# An antibody Fv against Csm2

A phenylalanine sits in the middle of this site on Csm2, a Cms protein from a CRISPR system of Epsilonproteobacteria. A proline, a methionine and several lysines surround it on a largely helical surface, with a glutamate on one side and three aspartates on the other. Everything described here, structure or outcome, is a model prediction and has not been measured.

Target sequence: MIVLNLKEDKELLNETAKEWAEKIKRTKKTQVRNFYDKVLELEEKIKKEDFDDVLPFIKMLNSKVAYAVNRRVASREFQEMIESCIKQIDTKEKFNTFKLFFEAVIGFYKGE

Starting Fv: VH: EVKLQESGPSLVKPSQTLSLTCSVTGDSITRRSWSWIRQFPGNRLEYMGFVRSSGKTFYNPSLKSRISITRDTSKNQYYLDLNSVTTEDTAVYYCANRWLEYWGQGTTVTVSS VL: DIELTQSPATLSVTPGNSVSISCRASQSVSYKFFGALLFWYQQKSHESPRLLIKYVSELESGIPSRFSGSGSGTDFTLSINSVETEDLAVYFCQQGLKPPSTFGGGTKLEIK

Structure prediction before any mutation:
Amino acid sequence: MIVLNLKEDKELLNETAKEWAEKIKRTKKTQVRNFYDKVLELEEKIKKEDFDDVLPFIKMLNSKVAYAVNRRVASREFQEMIESCIKQIDTKEKFNTFKLFFEAVIGFYKGE
Amino acid sequence: EVKLQESGPSLVKPSQTLSLTCSVTGDSITRRSWSWIRQFPGNRLEYMGFVRSSGKTFYNPSLKSRISITRDTSKNQYYLDLNSVTTEDTAVYYCANRWLEYWGQGTTVTVSS
Amino acid sequence: DIELTQSPATLSVTPGNSVSISCRASQSVSYKFFGALLFWYQQKSHESPRLLIKYVSELESGIPSRFSGSGSGTDFTLSINSVETEDLAVYFCQQGLKPPSTFGGGTKLEIK
């Protein structure tokens, strides 16, 4: 279970991220990075616009990961990770925590 | 379970201000953006404007500064004021969240002498 | 403003048959590589609109699977497979990308 709150999960950016890096190992590194690039684009959009203006684009990550799974270029574990995080993101602070978590997952990721 | 309910007068005279209230339950109005939509006779829908969680507003240019959307966070309500109405403002008025996932049931407003 | 043109204006169908409703936008309603902010609503007599489909093709929770959406660029389609008598309604498309948000003119679905 991913909890996007550093006070509730002090290991979010360490052990939790490491565990999810292992869980998503069947998703190729290029696909994981492609989704992180989408997150970086959203971060830039949030800096320039009101968070609520950007929220539907954050939610669209769910449809993007579903499509990637249906095309067999991403694993269901990766879909689970993305969807579990996106459902929690209702503030800019939760989005920032998600970005840090995803970055940490990439840091521990050892897939090809 | 976000629920929205419109309230206000059903009859307004030309040149007066139409004032409506939307009562929101199931979420705090400061956490989301909230909108007003109207539907004219003949089914045409018009997105009138919205207020952001920050309090900043967007108004449809077609309403030419006649529109004001405000909030009362202590009552969890937001409001529509439409000035200088004419018979062309006769419509069903809906409140909704900005992204139109949750709609009130609508309130019919007739502008007539 | 982005104009949405729906066709046909009225559609008559025998229950069990399938229908499609077209929505054409005067310019793109897509944001970069994320997709289109294009939505479909159902409005039954004396009711408020109900969200059916978000982001072109994502079914809203609780909506029957006989409804589907497709399209890209400026051309979008709502499809109803095996129409039921309860589907009698007016259907609207809506774009949320460029303020002011705009709606199509509606398509009345009639049951023969």

Numbering runs sequentially along each chain and follows no antibody scheme. At the start, the light chain covers target F57, P56 and M60 and reaches K38, E41 and K64, while the heavy chain faces target D50, D52 and D53. Each step makes two swaps in the parent sequence, meaning the best design so far, and is judged against it.

## The F57 surface and its acidic edge

Light-chain Y31E with A36L leaves the predicted hold on the target far looser. In the parent, Y31 in CDR-L1 hydrogen-bonds to target E41 and lies against K45 and F57, while A36 only grazes M60. The variant has no reliable pose to inspect. A glutamate would remove the ring and put negative charge near E41, though the leucine could also crowd the interface.

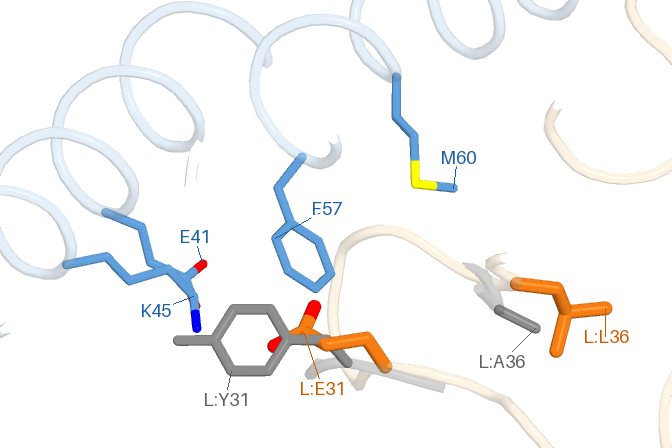
Light-chain Y31E and A36L near target E41, K45, F57 and M60, with old side chains gray, new ones orange and target residues blue. Only one of the repeated predictions is pictured each time, with dashes for its possible hydrogen bonds; the discussion ignores those that don't recur across predictions.

For light-chain S57I with P99K, the predicted outcome is a gain of affinity. Position 57 in CDR-L2 makes no lasting contact as either residue. In CDR-L3, however, K99 forms a salt bridge with target D53, where the proline reached nothing. Heavy-chain R52 also gains a bridge to D50 as S54 loses its hydrogen bond there. Added charge pairing is the likeliest explanation, and both swaps enter the parent sequence.

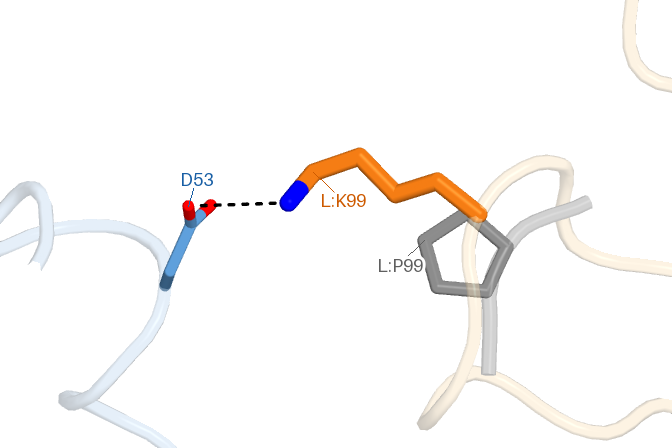
Light-chain P99K beside target D53.

Light-chain L37A with Y55S is predicted to weaken binding greatly. L37 in CDR-L1 rests on target F57 and M60, and Y55 in CDR-L2 on P56 and M60. The variant cannot be placed with confidence. Shrinking both side chains probably strips too much cover from this hydrophobic patch, and the parent stays.

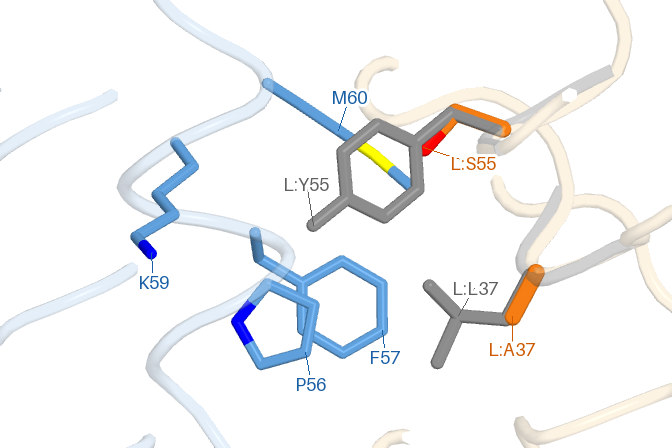
Light-chain Y55S and L37A, laid onto the earlier design's pose, with target P56, F57, K59 and M60.

The binder bearing heavy-chain F50L and K56R is expected to stick about as well as the parent. These CDR-H2 swaps give up a faint touch on target D53 and a salt bridge to D50, respectively. Heavy-chain R52 loses its D50 bridge too, while S33 and R98 settle closer to D52. The contacts may simply trade off, and neither swap is kept.

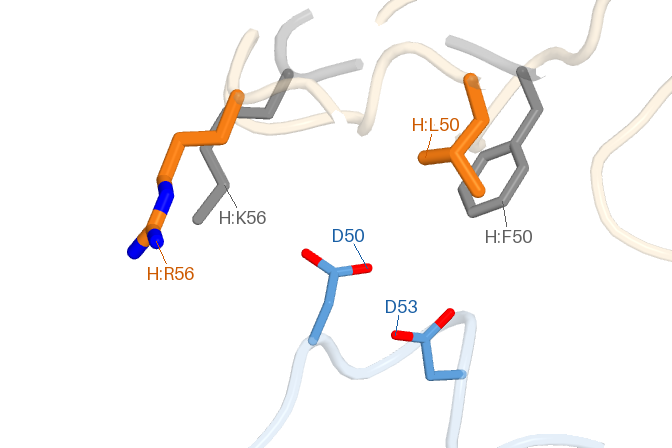
Heavy-chain K56R and F50L near target D50 and D53.

## The light-chain loops along the helices

Here heavy-chain S53T with light-chain F34K lowers predicted binding sharply. The parent's S53 hydrogen-bonds to target D52. Its F34 nestles among target K38, E41, L42 and F57, with a backbone hydrogen bond to K64. No dependable pose emerges for the variant. Trading a well-packed ring for a charge near two target lysines looks the costlier change, but the threonine is not tested alone.

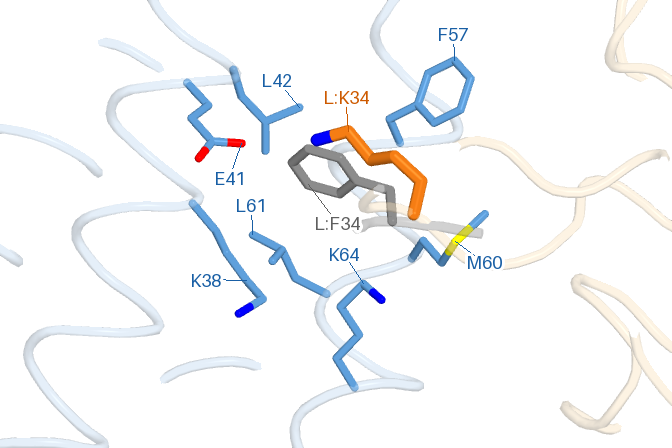
Light-chain F34K among target K38, E41, L42, F57 and K64.

Light-chain F34S with Y55F leaves the modelled hold looser. The serine merely brushes target M60 and K64, abandoning the ring's packing. F55 retains P56 and M60 and adds K59 and S63, and nearby light-chain I57 and E58 gain contacts, yet these do not compensate. Both replacements of F34 suggest that this spot needs a large hydrophobic side chain, so the parent stands.

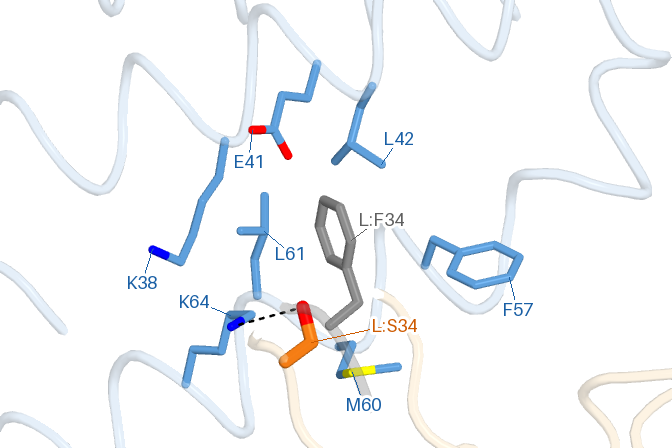
Light-chain F34S among target K38, E41, L42, F57, M60 and K64.

For light-chain L37I with K99G, the prediction is a large loss of affinity. The isoleucine still touches target F57 and M60, but the glycine forfeits the D53 salt bridge. Polar contacts from heavy-chain R52 and S53 and light-chain Y31 also disappear. The missing lysine is the visible suspect, although a β-branched residue at 37 may fit less well than its contacts imply.

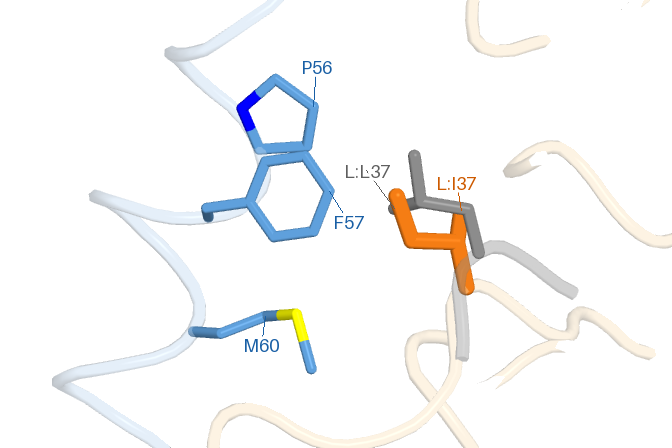
Light-chain L37I against target P56, F57 and M60.

Light-chain Y31F with G96N weakens computed binding by a wide margin. F31 stays on target K45 and F57 but has no hydroxyl for E41, and heavy-chain S53 lets go of D52. Position 96 in CDR-L3 has no stable target contact before or after. These changes hardly explain so large a drop. Replacing the glycine might strain its loop, and the parent is retained.

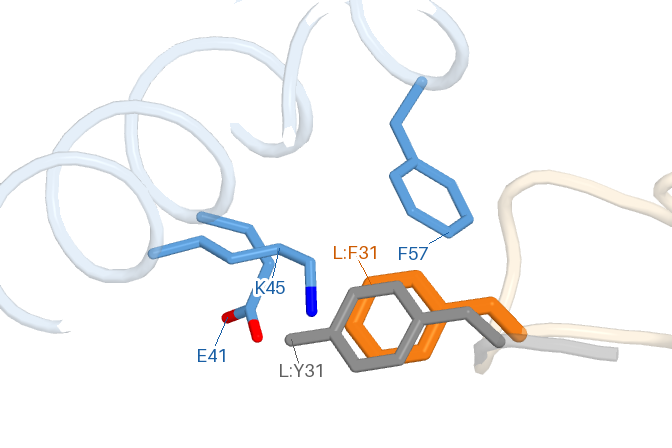
Light-chain Y31F near target E41, K45 and F57.

## The aspartate cluster and the E41 flank

The binder bearing heavy-chain S33K and F50W is predicted to stick worse than the parent. In CDR-H1, the lysine exchanges the serine's hydrogen bond to target D52 for salt bridges to D50 and D53, while W50 only skims D50. Meanwhile heavy-chain R52 and light-chain K99 both lose D53. The new charge seems to displace existing partners instead of adding to them.

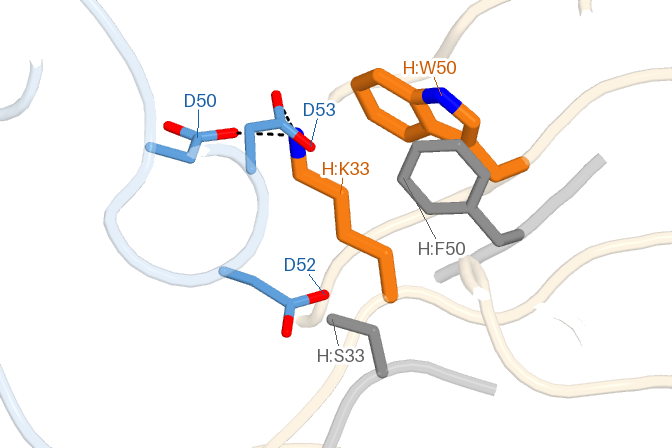
Heavy-chain S33K and F50W beside target D50, D52 and D53.

Here light-chain Y31W with A36G keeps predicted binding about steady, and the parent stays. The tryptophan lies against target E41, K45 and F57 without the tyrosine's hydrogen bond. G36 grazes M60 as the alanine did, and light-chain F34 loses its E41 packing and its backbone bond to K64. An aromatic at 31 can apparently manage without bonding to E41, so the lost hydroxyl is a doubtful explanation for the Y31F result.

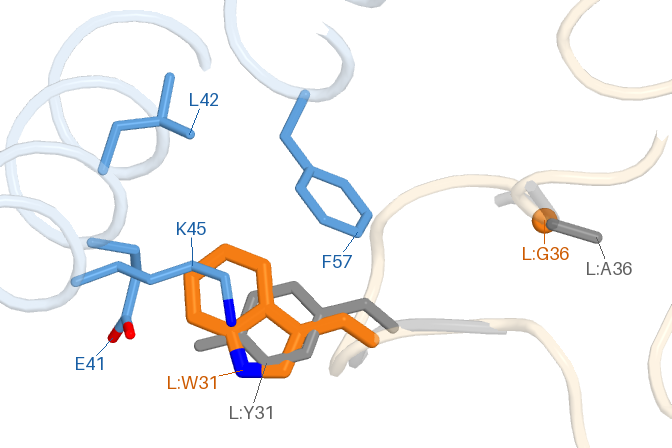
Light-chain Y31W and A36G near target E41, L42, K45 and F57.

Heavy-chain R52F with light-chain Y55L leaves the expected hold looser. F52 lies against target D50 and D53 but offers nothing polar in place of the arginine's two salt bridges. L55 keeps M60 and loses P56. Either change could be responsible, since one leaves carboxylates without a partner and the other thins the hydrophobic contact.

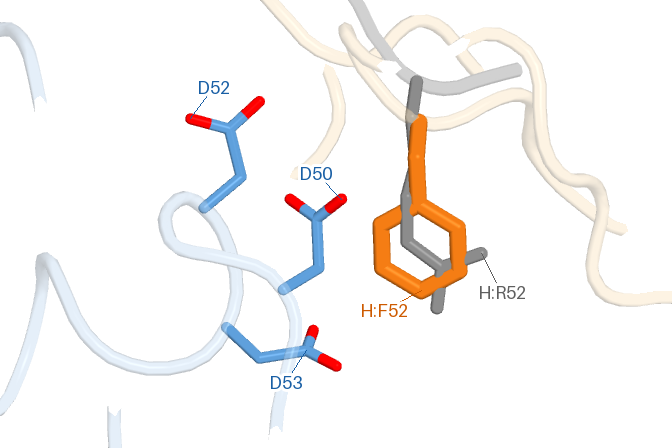
Heavy-chain R52F beside target D50, D52 and D53.

For light-chain K32R with K99E, the modelled outcome is a loss of affinity. R32 preserves the lysine's packing and salt bridge with target E41. E99 loses the bridge to D53 and brings negative charge toward the aspartates, and the same three polar contacts vanish as with K99G. Both results point to a preference for positive charge at 99, and the parent keeps its lysine.

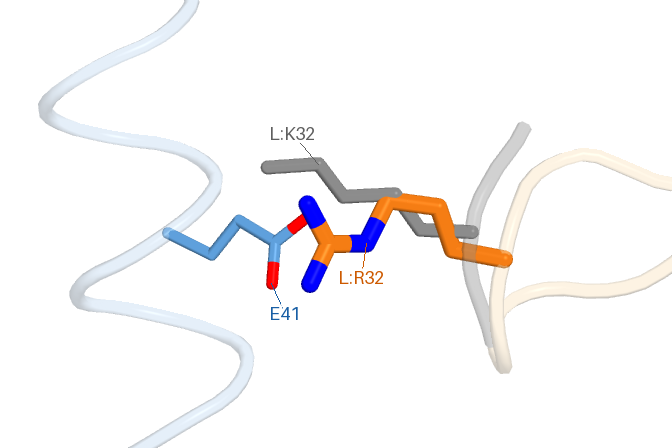
Light-chain K32R beside target E41.

## The K38 end, the P56 patch and CDR-H2

Heavy-chain S53P with light-chain F33D strengthens predicted binding. The aspartate replaces the ring's packing on target K38 and E41 with a salt bridge to K38. It keeps the backbone bond to K64, though it sits near the like charge of E41. P53 rests against target D52 in place of the serine's hydrogen bond, and heavy-chain R98 gains a bridge to D52. The new charge pairs plausibly outweigh the losses, which include the bond from light-chain Y31 to E41. Both swaps join the parent sequence.

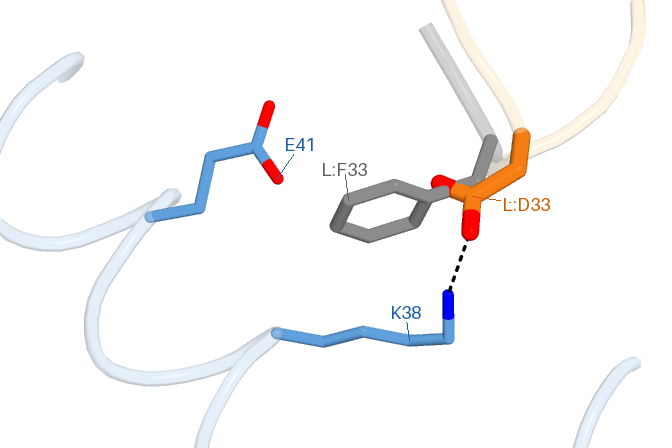
Light-chain F33D near target K38 and E41.

The binder bearing heavy-chain R98H and light-chain Y55I is expected to stick far worse than this new parent. R98 in CDR-H3 bridges target D52 and D53, whereas the shorter, mostly neutral histidine scarcely reaches them. I55 holds only M60, giving up P56 and K59. The acidic and hydrophobic regions both lose contacts, so the cost cannot be assigned to one swap.

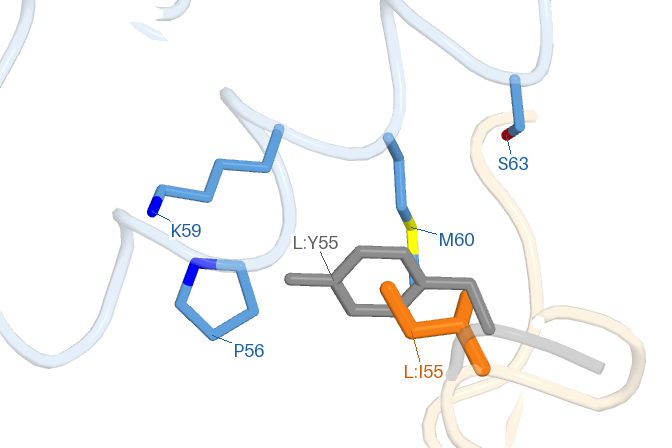
Light-chain Y55I near target P56, K59, M60 and S63.

Here heavy-chain R52Y with light-chain V56A raises predicted binding, and both are kept. The tyrosine gives up the arginine's salt bridges but spreads across target D50, D52 and D53 and hydrogen-bonds to D53. Position 56 makes no persistent contact either way. The comparison with R52F suggests that a ring suits this spot when it also carries a polar group, although the accompanying swaps and parents differ.

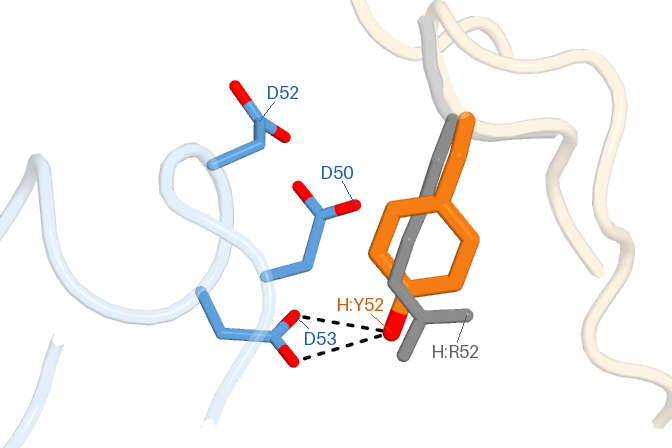
Heavy-chain R52Y against target D50, D52 and D53.

## The whole interface

The best design carries heavy-chain R52Y and S53P and light-chain F33D, V56A, S57I and P99K. It is predicted to bind far better than the starting Fv, with a confidently modelled interface.

Final Fv: VH: EVKLQESGPSLVKPSQTLSLTCSVTGDSITRRSWSWIRQFPGNRLEYMGFVYPSGKTFYNPSLKSRISITRDTSKNQYYLDLNSVTTEDTAVYYCANRWLEYWGQGTTVTVSS VL: DIELTQSPATLSVTPGNSVSISCRASQSVSYKDFGALLFWYQQKSHESPRLLIKYAIELESGIPSRFSGSGSGTDFTLSINSVETEDLAVYFCQQGLKKPSTFGGGTKLEIK

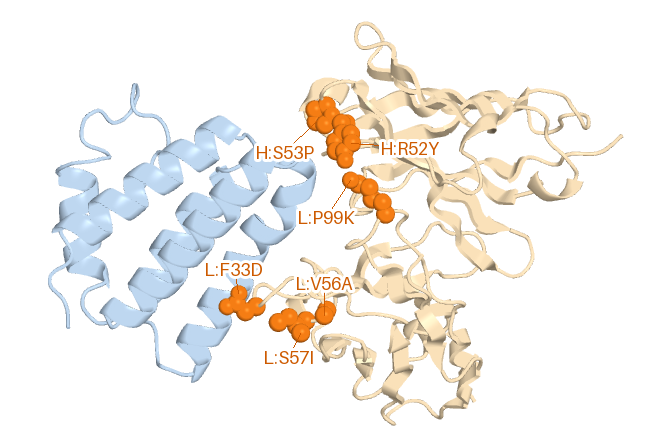
The final complex, target pale blue and binder pale orange, with side chains that differ from the start as orange spheres.

The predictions favor broad hydrophobic cover over target F57, P56, M60 and L42. That comes from light-chain F34, L37 and Y55 and a tyrosine or tryptophan at 31, with heavy-chain W99 on P56. At the aspartates, they favor long positive side chains at heavy-chain 98 and light-chain 99, a small hydrogen-bonding residue at heavy-chain 33, and tyrosine at heavy-chain 52. At the other end, light-chain 32 suits a positive charge for target E41, and 33 an aspartate for K38.

They disfavor small or charged replacements in the hydrophobic center, nonaromatic residues at light-chain 55, removing the positive charge at heavy-chain 98 or light-chain 99, and adding a lysine that competes for aspartates already paired. Because every swap comes with a partner, each of these preferences remains an inference.